# Side-chain swaps in an antibody against a Pyronemataceae ADF-H domain

The target was an ADF-H domain-containing protein from Pyronemataceae, and the sequence used may represent just one domain of it.

Target sequence: MSSSGVTLPLSQEALEALSLMRAGGFVNLVQLAINMEKETIELAGASTSAIRDFTHVIADDSPRFSFFVFKRELPDVPVFIYTCPPDSKIKEKMLYASCRASVVAQVEQECGLRISRKLEATNPEEIGEAQLIEELHPKKIEKVSFARPKRPGRR

Starting antibody Fv: VH: QVQLQQPGAELVKPGASVKLSCKASGYTNTVYFSNWVKQRPGQGLEWIGNILLKTGNTNYNERFKSKATLTVDTSSSTAYMQLSSLTSDDSAVYYCARLPLSDLYLDYWGQGTLVTVSA VL: EIVMTQAAPSVPVTPGESVSISCRSSKSLLYSEEYNLLYWFLQRPGQSPQLLIYRASNRFSGVPDRFSGSGSGTAFTLRISRVEAEDVGVYYCLQQSELPFTFGAGTKLELK

The two are predicted to dock like this:
């Protein structure tokens, strides 16, 4: 995936939170937001959250770039989640959409996270565990349970 | 040099609430979790929860969710823990400790606040 | 919730001896085949806990090299070579692999 559109810098604290996720700390959800005035991508949240709690943790009135890792599942599966509520301001929607590819590229390059899947939703309540599992298991023959890593990943 | 400043003692009555503070000095970065730990006299350490100073995100030990409420004042680098509906079981020393996001360790600890719940 | 077990409540020691303090976890603390999220603290009498070892085997800044940590997965050891009088106190292990964070019950190091 290549960067196109707009690239805004990640703040140092955003990089630190994402690095904490990679290093195996307790944080499994990091939220980033664009500071429209400074034109930087800043840390908006860091927590240990279950998917069922996303409606309470991820903002539902403004866009967010979220990075989520299944911490107690093997292998760990880093996921990018872009939420863009329909009532968001048009300038915000456009800027987040323009930055989406570059923010993932920056995170992979600067923090060493390898994003397995990229998801998009209008509201955090649309993100369910069953939906996320379906997005993480590309169709194979009928059924493939989560197993120890065999592919595609190499470490 | 980082210091976490806590008041030395609080004497409170059963049923009341108390709000404990933990003020960081010598370091103005707010990108860390303030962690709270309980130690009853002569006993071990028990993690209560933490709060990210910059954003106010909280994580609680389920055993303390109805007892403790964590808040922050980011501009003064101060974390707070309110303990409610106090009983004698809440008499303990309460420590705060810093967990920076850049590393996964509790590097600085406050001196602790001795809370005594007495009629 | 991960249970941390320090089987010995106390360990007597003569100054100059070496000692080992054990800690076991009810679940593996190994993350990504690389990091053990296990930490050791010393609480001297009347003081706050202080960090000694992070991620099982790394000495924190300013900690003397007579302290070392080892182990992986579910079994961990803190070794103190050439024990000094200032080393007396209670040693706690802590896991940070999952919430809630949990401590062992502590092992008291006492001079004989």
């Amino acid at each position: 995936m290549s960067s196109s559109g707009v690239t805004l810098p990640l703040s140092q604290e955003a990089l630190e939170a994402l690095s904490l996720m990679r290093a195996g700390g307790f944080v499994n959800l990091v939220q980033l937001a664009i500071n429209m005035e400074k034109e930087t991508i800043e840390l908006a949240g860091a927590s240990t959250s279950a998917i069922r709690d996303f409606t309470h943790v991820i903002a539902d009135d403004s866009p967010r770039f979220s990075f989520f890792v299944f911490k107690r599942e093997l292998p760990d599966v880093p996921v990018f989640i872009y939420t863009c509520p329909p009532d968001s301001k048009i300038k915000e929607k456009m800027l987040y959409a323009s930055c989406r590819a570059s923010v993932v590229a920056q995170v992979e390059q600067e923090c060493g996270l390898r994003i397995s899947r990229k998801l998009e939703a209008t509201n955090p309540e649309e993100i369910g565990e069953a939906q996320l599992i379906e997005e993480l298991h590309p169709k194979k023959i009928e059924k493939v349970s989560f197993a120890r890593p065999k592919r595609p990943g190499r470490r | 040099q980082v210091q976490l400043q806590q008041p030395g003692a609080e004497l409170v009555k059963p049923g009341a609430s108390v709000k404990l503070s933990c003020k960081a000095s010598g370091y103005t970065n707010t990108v860390y979790f303030s962690n709270w730990v309980k130690q009853r006299p002569g006993q071990g350490l028990e993690w209560i929860g933490n709060i990210l100073l910059k954003t106010g995100n909280t994580n609680y030990n389920e055993r303390f969710k109805s007892k403790a409420t964590l808040t922050v004042d980011t501009s003064s680098s101060t974390a707070y823990m309110q303990l409610s509906s106090l009983t004698s079981d809440d008499s303990a020393v309460y420590y705060c400790a810093r967990l920076p996001l850049s590393d996964l360790y509790l590097d600085y600890w406050g001196q602790g606040t001795l809370v005594t719940v007495s009629a | 919730e991960i249970v941390m077990t320090q089987a010995a409540p106390s360990v007597p020691v003569t100054p100059g001896e070496s000692v080992s303090i054990s800690c076991r976890s009810s679940k593996s603390l190994l993350y990504s085949e690389e990091y053990n999220l296990l930490y050791w603290f010393l609480q001297r009498p009347g003081q706050s806990p202080q960090l000694l070892i992070y991620r099982a085997s790394n000495r924190f800044s300013g900690v003397p090299d007579r302290f070392s940590g080892s182990g992986s997965g579910t079994a961990f050891t803190l070794r103190i070579s050439r024990v000094e009088a200032e080393d007396v106190g209670v040693y706690y292990c802590l896991q940070q692999s999952e919430l809630p964070f949990t401590f062992g019950a502590g092992t008291k190091l006492e001079l004989k």

Residues are numbered sequentially along each chain, without an antibody numbering scheme. Antibody residues carry the label HC (heavy chain) or LC (light chain), and unlabelled residues belong to the target. All structures were generated by a model and all effects on binding were computed from them, so nothing here was measured.

The site combined a helical face from Glu13 to Ala23, a loop from Gly24 to Val27, and a strand from Leu43 to Ser47. In the starting model, CDR-H3 lay along the helix and CDR-H2 followed the strand. The target's Phe26 was surrounded by HC Phe33, HC Leu99, LC Leu99 and LC Phe101, while CDR-L1 reached Ala23, Gly24 and Asp76. Each step was compared with the incumbent, the best design up to that point.

## Step 1: HC N50I + K54R + N57K

These CDR-H2 swaps together were predicted to impair binding severely. Originally, HC Asn50 grazed Phe26, HC Lys54 lay against Leu43 and formed a salt bridge with Glu13, and HC Asn57 hydrogen-bonded to the Ala46 backbone. The variant could not be placed reliably on the target, leaving no new contacts to interpret and no way to single out a culprit. The starting design remained the incumbent.

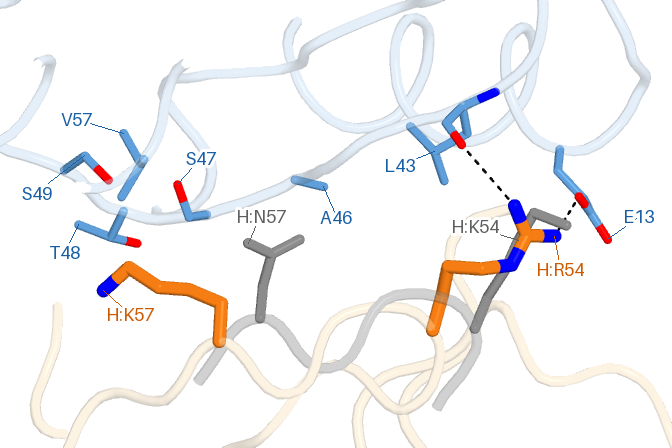
HC N57K and K54R are shown with Glu13, Leu43 and Ala46, with old side chains in gray, new ones in orange and target residues in blue. Throughout, dashed lines are the polar contacts of just the one model drawn; the discussion ignores those that don't recur across predictions.

## Step 2: LC S32W

The calculation was indifferent to LC S32W, and the swap was not kept. The CDR-L1 serine had only brushed Asp76, whereas tryptophan spread across Arg22, Val69, Asp76, Pro78 and Leu113. Meanwhile, neighboring LC Tyr31 lost both its packing and its hydrogen bond with Asp76. The new surface may simply have paid for the interaction that was lost.

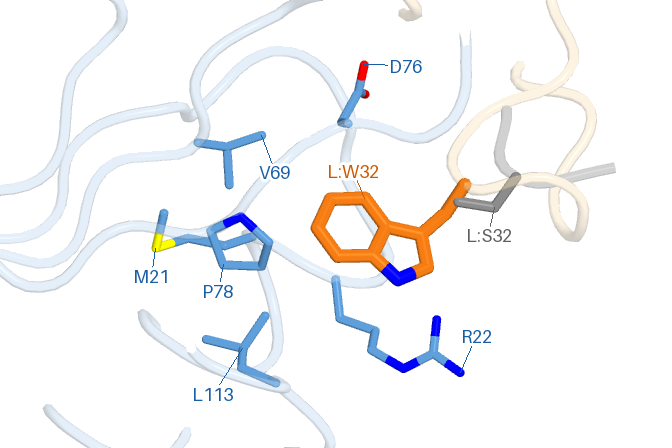
LC S32W is shown with Arg22, Val69, Asp76, Pro78 and Leu113.

## Step 3: HC F33M + HC L101F + LC L99Q

This combination was strongly disfavored by the calculation and was discarded. In the incumbent, HC Phe33 covered Phe26, Val27 and Ala46; HC Leu101 rested on Glu16, Ala17 and Leu20; and LC Leu99 met Phe26 and Thr48. No trustworthy arrangement of the complex emerged after the swaps. Reshaping several hydrophobic contacts at once probably spoiled the fit, although their separate effects were unresolved.

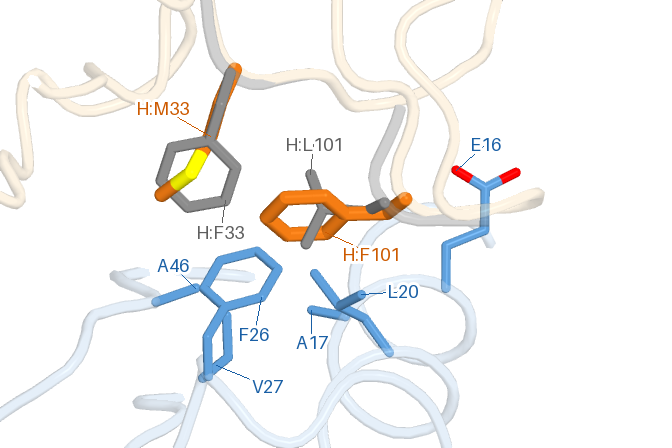
HC L101F and F33M are shown with Glu16, Ala17, Leu20, Phe26, Val27 and Ala46.

## Step 4: HC L101T

HC L101T was predicted to impair binding, so leucine stayed. Threonine kept the contact with Leu20 and hydrogen-bonded to Glu16, but gave up leucine's packing against Glu16 and Ala17. LC Tyr31 also let go of Asp76. A hydrogen bond to an exposed carboxylate competes with water, and here it was probably poor compensation for leucine's fit against the helix.

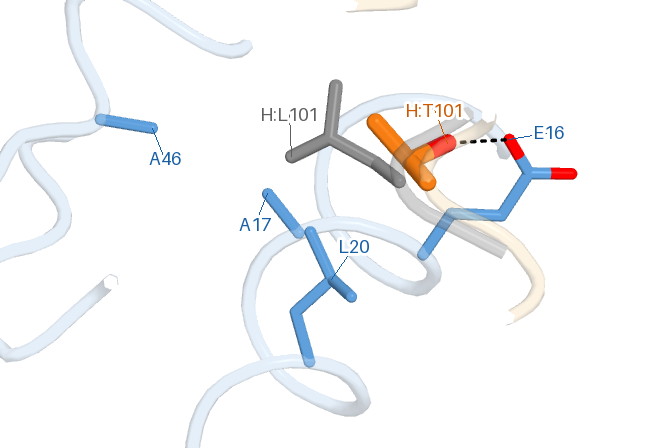
HC L101T is shown with Glu16, Ala17, Leu20 and Ala46.

## Step 5: LC L37H

The calculation favored LC L37H, which became the incumbent. Leucine at this CDR-L1 position had made only glancing contact with Gly24. Histidine settled against that residue and hydrogen-bonded to the Ala23 backbone, although HC Leu101 lost its contact with Glu16. Where a helix ends in a glycine-rich loop, backbone groups are often exposed. The imidazole ring could engage them as leucine could not, which plausibly explained the gain.

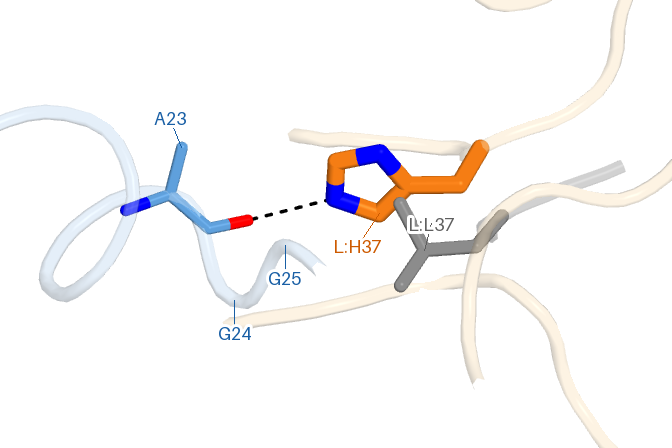
LC L37H is shown with Ala23, Gly24 and Gly25.

## Step 6: HC N57K + HC L104H + LC L99N

Predicted binding was essentially unchanged by this set, and it was not adopted. HC Lys57 exchanged the asparagine's hydrogen bond to the Ala46 backbone for one to the backbone of the target's Val57. HC His104 kept the contact with Leu20 and LC Asn99 kept that with Thr48, but both lost the leucines' contacts with Phe26. HC Leu52 also left Ala46. Unless gains masked losses, those contacts were dispensable. HC N57K was evidently tolerable in this company, so it was unlikely to explain step 1 by itself.

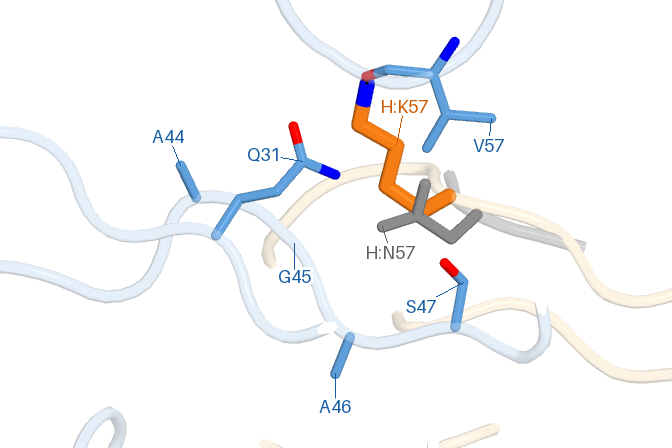
HC N57K is shown with the target's Ala44, Gly45, Ala46, Ser47 and Val57.

## Step 7: HC L104G

HC L104G was predicted to improve binding and joined LC L37H in the incumbent. The CDR-H3 leucine had lain against Leu20 and Phe26, whereas glycine scarcely reached Leu20. Elsewhere in the loop, HC Leu101 regained Glu16. Removing a bulky side chain may have allowed CDR-H3 to sit more comfortably on the helix, a reminder that a residue can touch the target without helping.

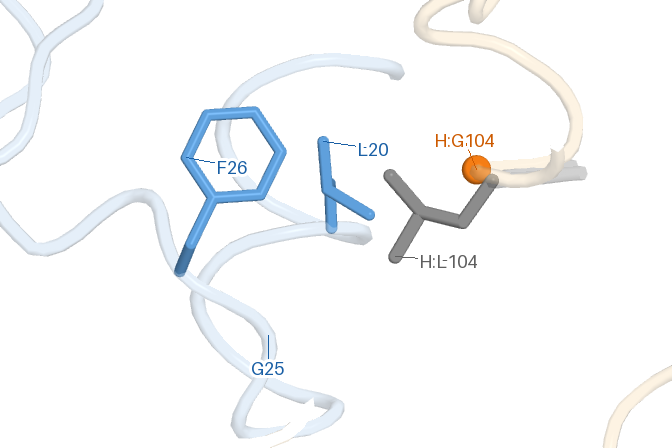
HC L104G is shown with Leu20, Gly25 and Phe26.

## Step 8: LC L38S

LC L38S made no appreciable difference to the calculation and was left out. Neither leucine nor serine at this CDR-L1 position made consistent contact with the target. Although adjacent to LC His37 in sequence, the side chain appeared to play no direct part in recognition.

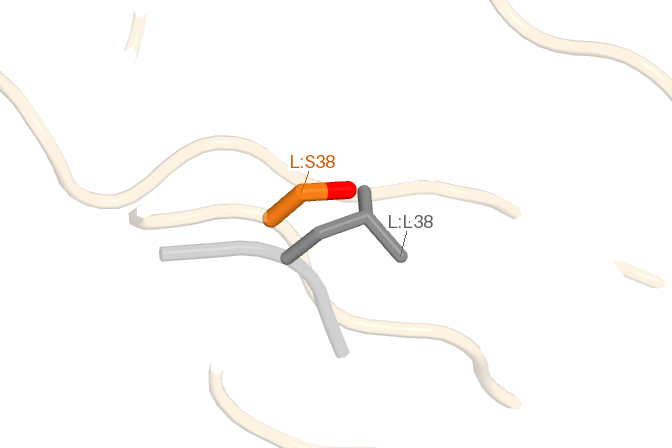
LC L38S is shown with no target residue close enough to be drawn.

## Step 9: HC T55G

The predicted effect of HC T55G was neutral, and the incumbent stood. The CDR-H2 threonine had rested on Ala44 and Gly45, while glycine made no lasting contact. That packing against the strand therefore seemed to contribute little.

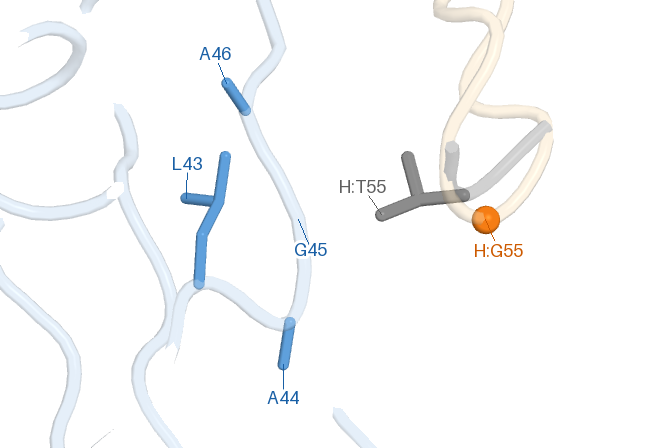
HC T55G is shown with Leu43, Ala44, Gly45 and Ala46.

## Step 10: HC F33L

The calculation strongly disfavored HC F33L, and phenylalanine was retained. Leucine still reached Phe26 but no longer met Val27 or Ala46. Around it, HC Asn57 shifted its packing from Ala46 to Gly45, HC Asn59 picked up Ser47, and LC His37 gained a hydrogen bond to the Gly25 backbone. These adjustments did not make up the loss. The broad aromatic ring in CDR-H1 probably mattered because it spanned both loop and strand, a reading consistent with step 3, which had included methionine here.

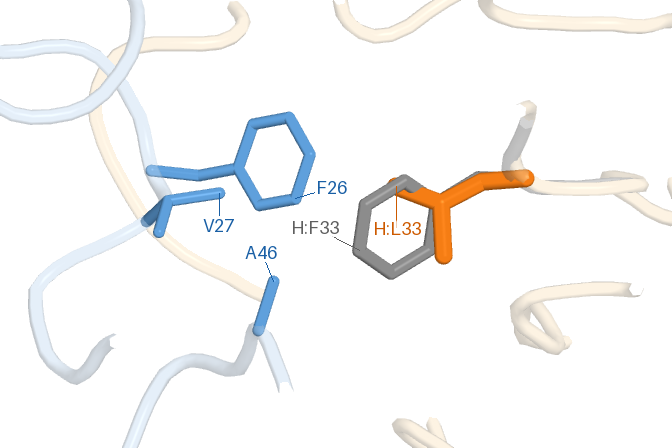
HC F33L is shown with Phe26, Val27 and Ala46.

## Step 11: HC T55V

HC T55V was neither favored nor disfavored, so threonine stayed. Valine, similar in shape but lacking the hydroxyl, kept Ala44 and lost Gly45. LC His37 gained a hydrogen bond to the Gly25 backbone, while HC Asn57 lost its packing with Ala46 and HC Leu101 its contact with Ala17. Together with step 9, this suggested a tolerant position.

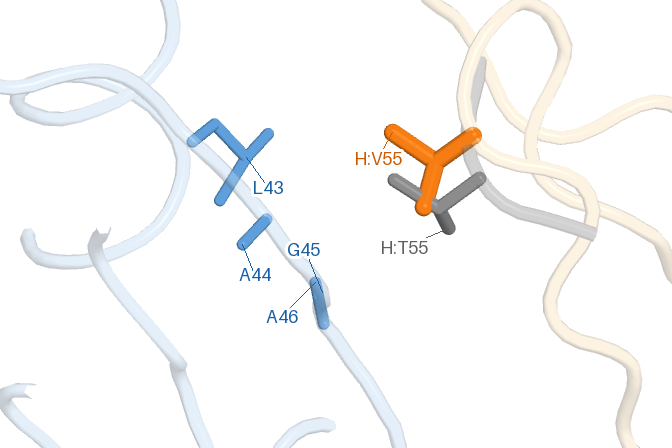
HC T55V is shown with Leu43, Ala44, Gly45 and Ala46.

## Step 12: LC F101N

LC F101N was predicted to impair binding and was dropped. The CDR-L3 phenylalanine had pressed against Phe26, which asparagine only skimmed. HC Leu99 lost Phe26 as well, and packing lapsed between HC Asn57 and Ala46 and between HC Leu101 and Glu16. HC Thr30 and the backbone of HC Val31 formed new hydrogen bonds with Glu16, but these did not compensate. A small amide was probably a poor wall for the hydrophobic pocket around Phe26.

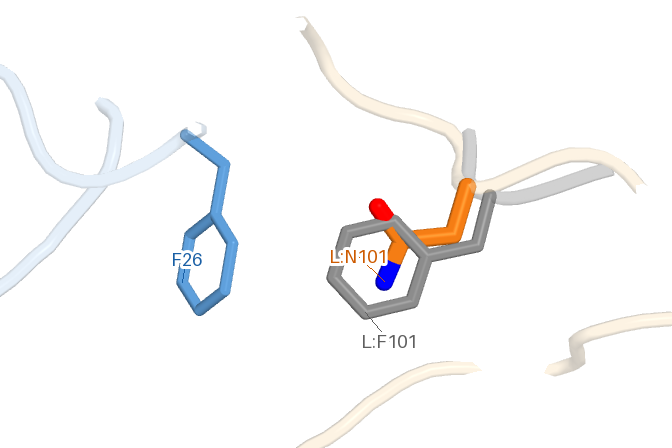
LC F101N is shown with Phe26.

## Step 13: HC N59T

Predicted binding held steady with HC N59T, which was not carried forward. The CDR-H2 asparagine had hydrogen-bonded to the Thr48 backbone, whereas the shorter threonine made only faint contact with that residue. The bond was apparently worth little, perhaps because water could replace it.

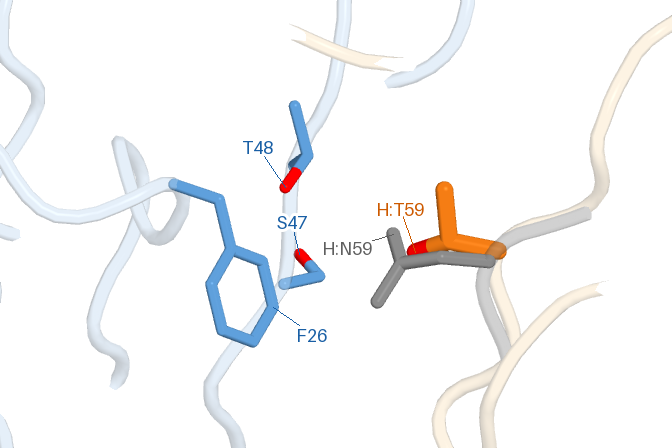
HC N59T is shown with Phe26, Ser47 and Thr48.

## Step 14: HC N57I + N59L + L101M

The calculation disfavored these swaps, leaving the incumbent in place. HC Ile57 sat loosely along the strand without the hydrogen bond to Ala46. HC Leu59 traded the bond to Thr48 for packing against Phe26 and Ser47, and HC Met101 added Ala46 to leucine's contacts with Glu16 and Ala17. CDR-L1 gained hydrogen bonds to Gly25, Arg72 and Asp76. Placing nonpolar side chains beside the strand's polar backbone may have been costly, but no swap was isolated.

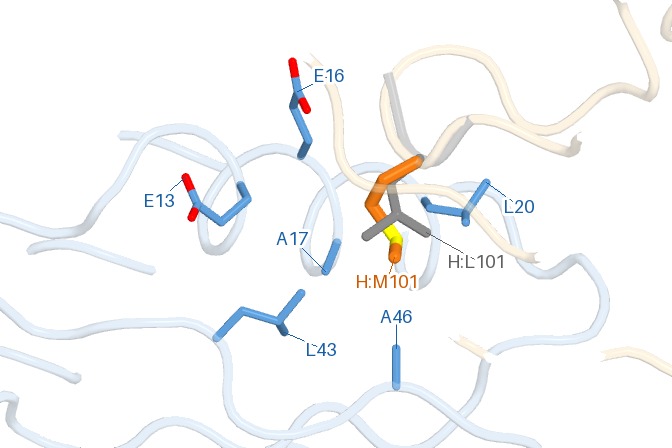
HC L101M is shown with Glu13, Glu16, Ala17, Leu20 and Ala46.

## Step 15: HC V31A + K54L + N57S

Together, these swaps were predicted to improve binding, and all entered the incumbent. HC Ala31 kept valine's contact with Glu13. HC Leu54 gave up the lysine's salt bridge and instead lay against Glu13 as well as Leu43. HC Ser57 preserved the hydrogen bond to the Ala46 backbone with less packing, while HC Thr55 gained Leu43 and HC Asn59 gained Ser47. The more compact side chains may have let CDR-H2 fit the strand better. No single swap could be credited, but the salt bridge was not essential in this combination.

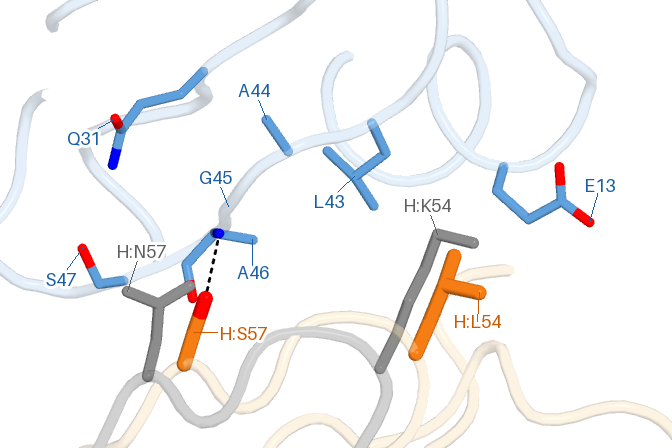
HC N57S and K54L are shown with Glu13, Leu43, Ala44, Gly45, Ala46 and Ser47.

## Step 16: HC G104A

The calculation rated HC G104A level with the incumbent, so glycine remained. Like glycine, alanine only just reached Leu20, and LC His37 gained a hydrogen bond to the Gly24 backbone. The benefit in step 7 thus more likely came from small size than from glycine's unusual flexibility.

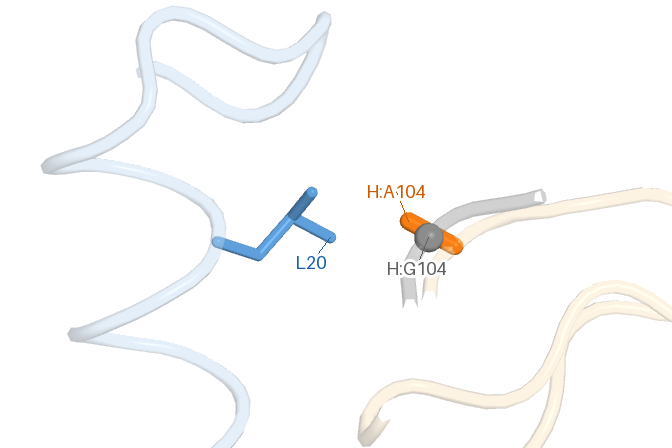
HC G104A is shown with Leu20.

## Step 17: HC S102R

HC S102R left predicted binding much as it was and was not adopted. Serine and arginine in CDR-H3 both rested against Glu16, and arginine formed no salt bridge with it. A positive charge beside an acidic residue did not in itself bring a computed gain.

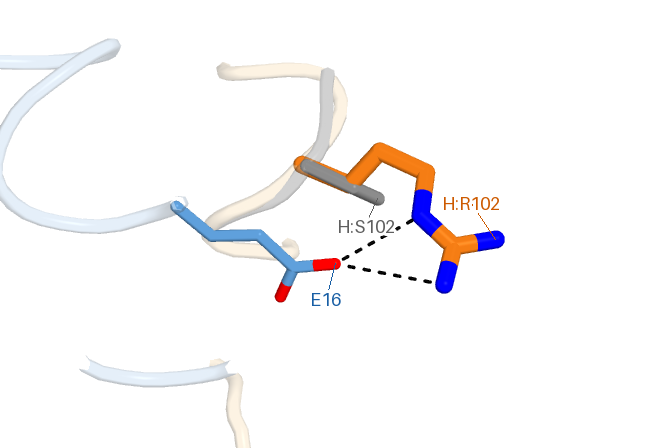
HC S102R is shown with Glu16.

## The resulting design

The best design was the incumbent from step 15, carrying HC V31A + K54L + N57S + L104G and LC L37H. The calculation favored it over the start by a large margin, and its interface was modelled with confidence.

Final antibody Fv: VH: QVQLQQPGAELVKPGASVKLSCKASGYTNTAYFSNWVKQRPGQGLEWIGNILLLTGSTNYNERFKSKATLTVDTSSSTAYMQLSSLTSDDSAVYYCARLPLSDGYLDYWGQGTLVTVSA VL: EIVMTQAAPSVPVTPGESVSISCRSSKSLLYSEEYNHLYWFLQRPGQSPQLLIYRASNRFSGVPDRFSGSGSGTAFTLRISRVEAEDVGVYYCLQQSELPFTFGAGTKLELK

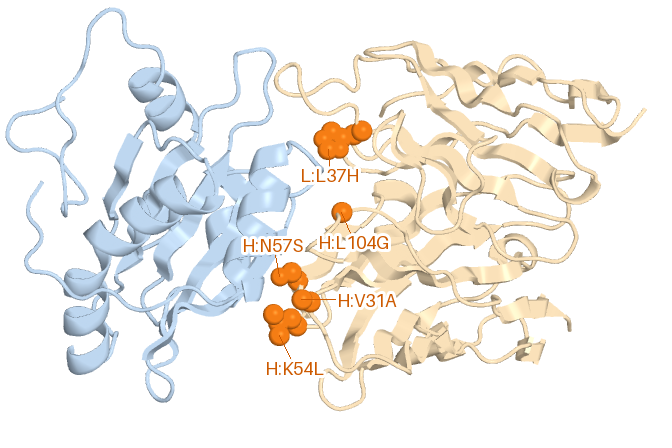
The final complex is shown with the target in pale blue, the antibody in pale orange and the changed side chains as orange spheres.

## What the predictions favored against this target

The predictions favored a hydrophobic enclosure for Phe26. Phenylalanine at HC 33, which also reached Val27 and Ala46, appeared especially important, with LC Phe101 forming another wall. Along the helix, they favored leucine at HC 101 and a small residue, glycine or alanine, at HC 104. At the helix end, they preferred histidine at LC 37, able to hydrogen-bond to the Ala23 backbone.

Near Glu13 and the strand, HC Ala31, HC Leu54 and HC Ser57 were favored as a set, combining nonpolar packing with a backbone hydrogen bond. HC 55, HC 59, HC 102, LC 32 and LC 38 tolerated the single swaps tried without any predicted gain.

The changes to avoid were replacing either phenylalanine with a smaller side chain, trading HC Leu101 for a short polar residue, and putting leucine's bulk back at HC 104. Additional contacts alone were a poor guide to predicted binding.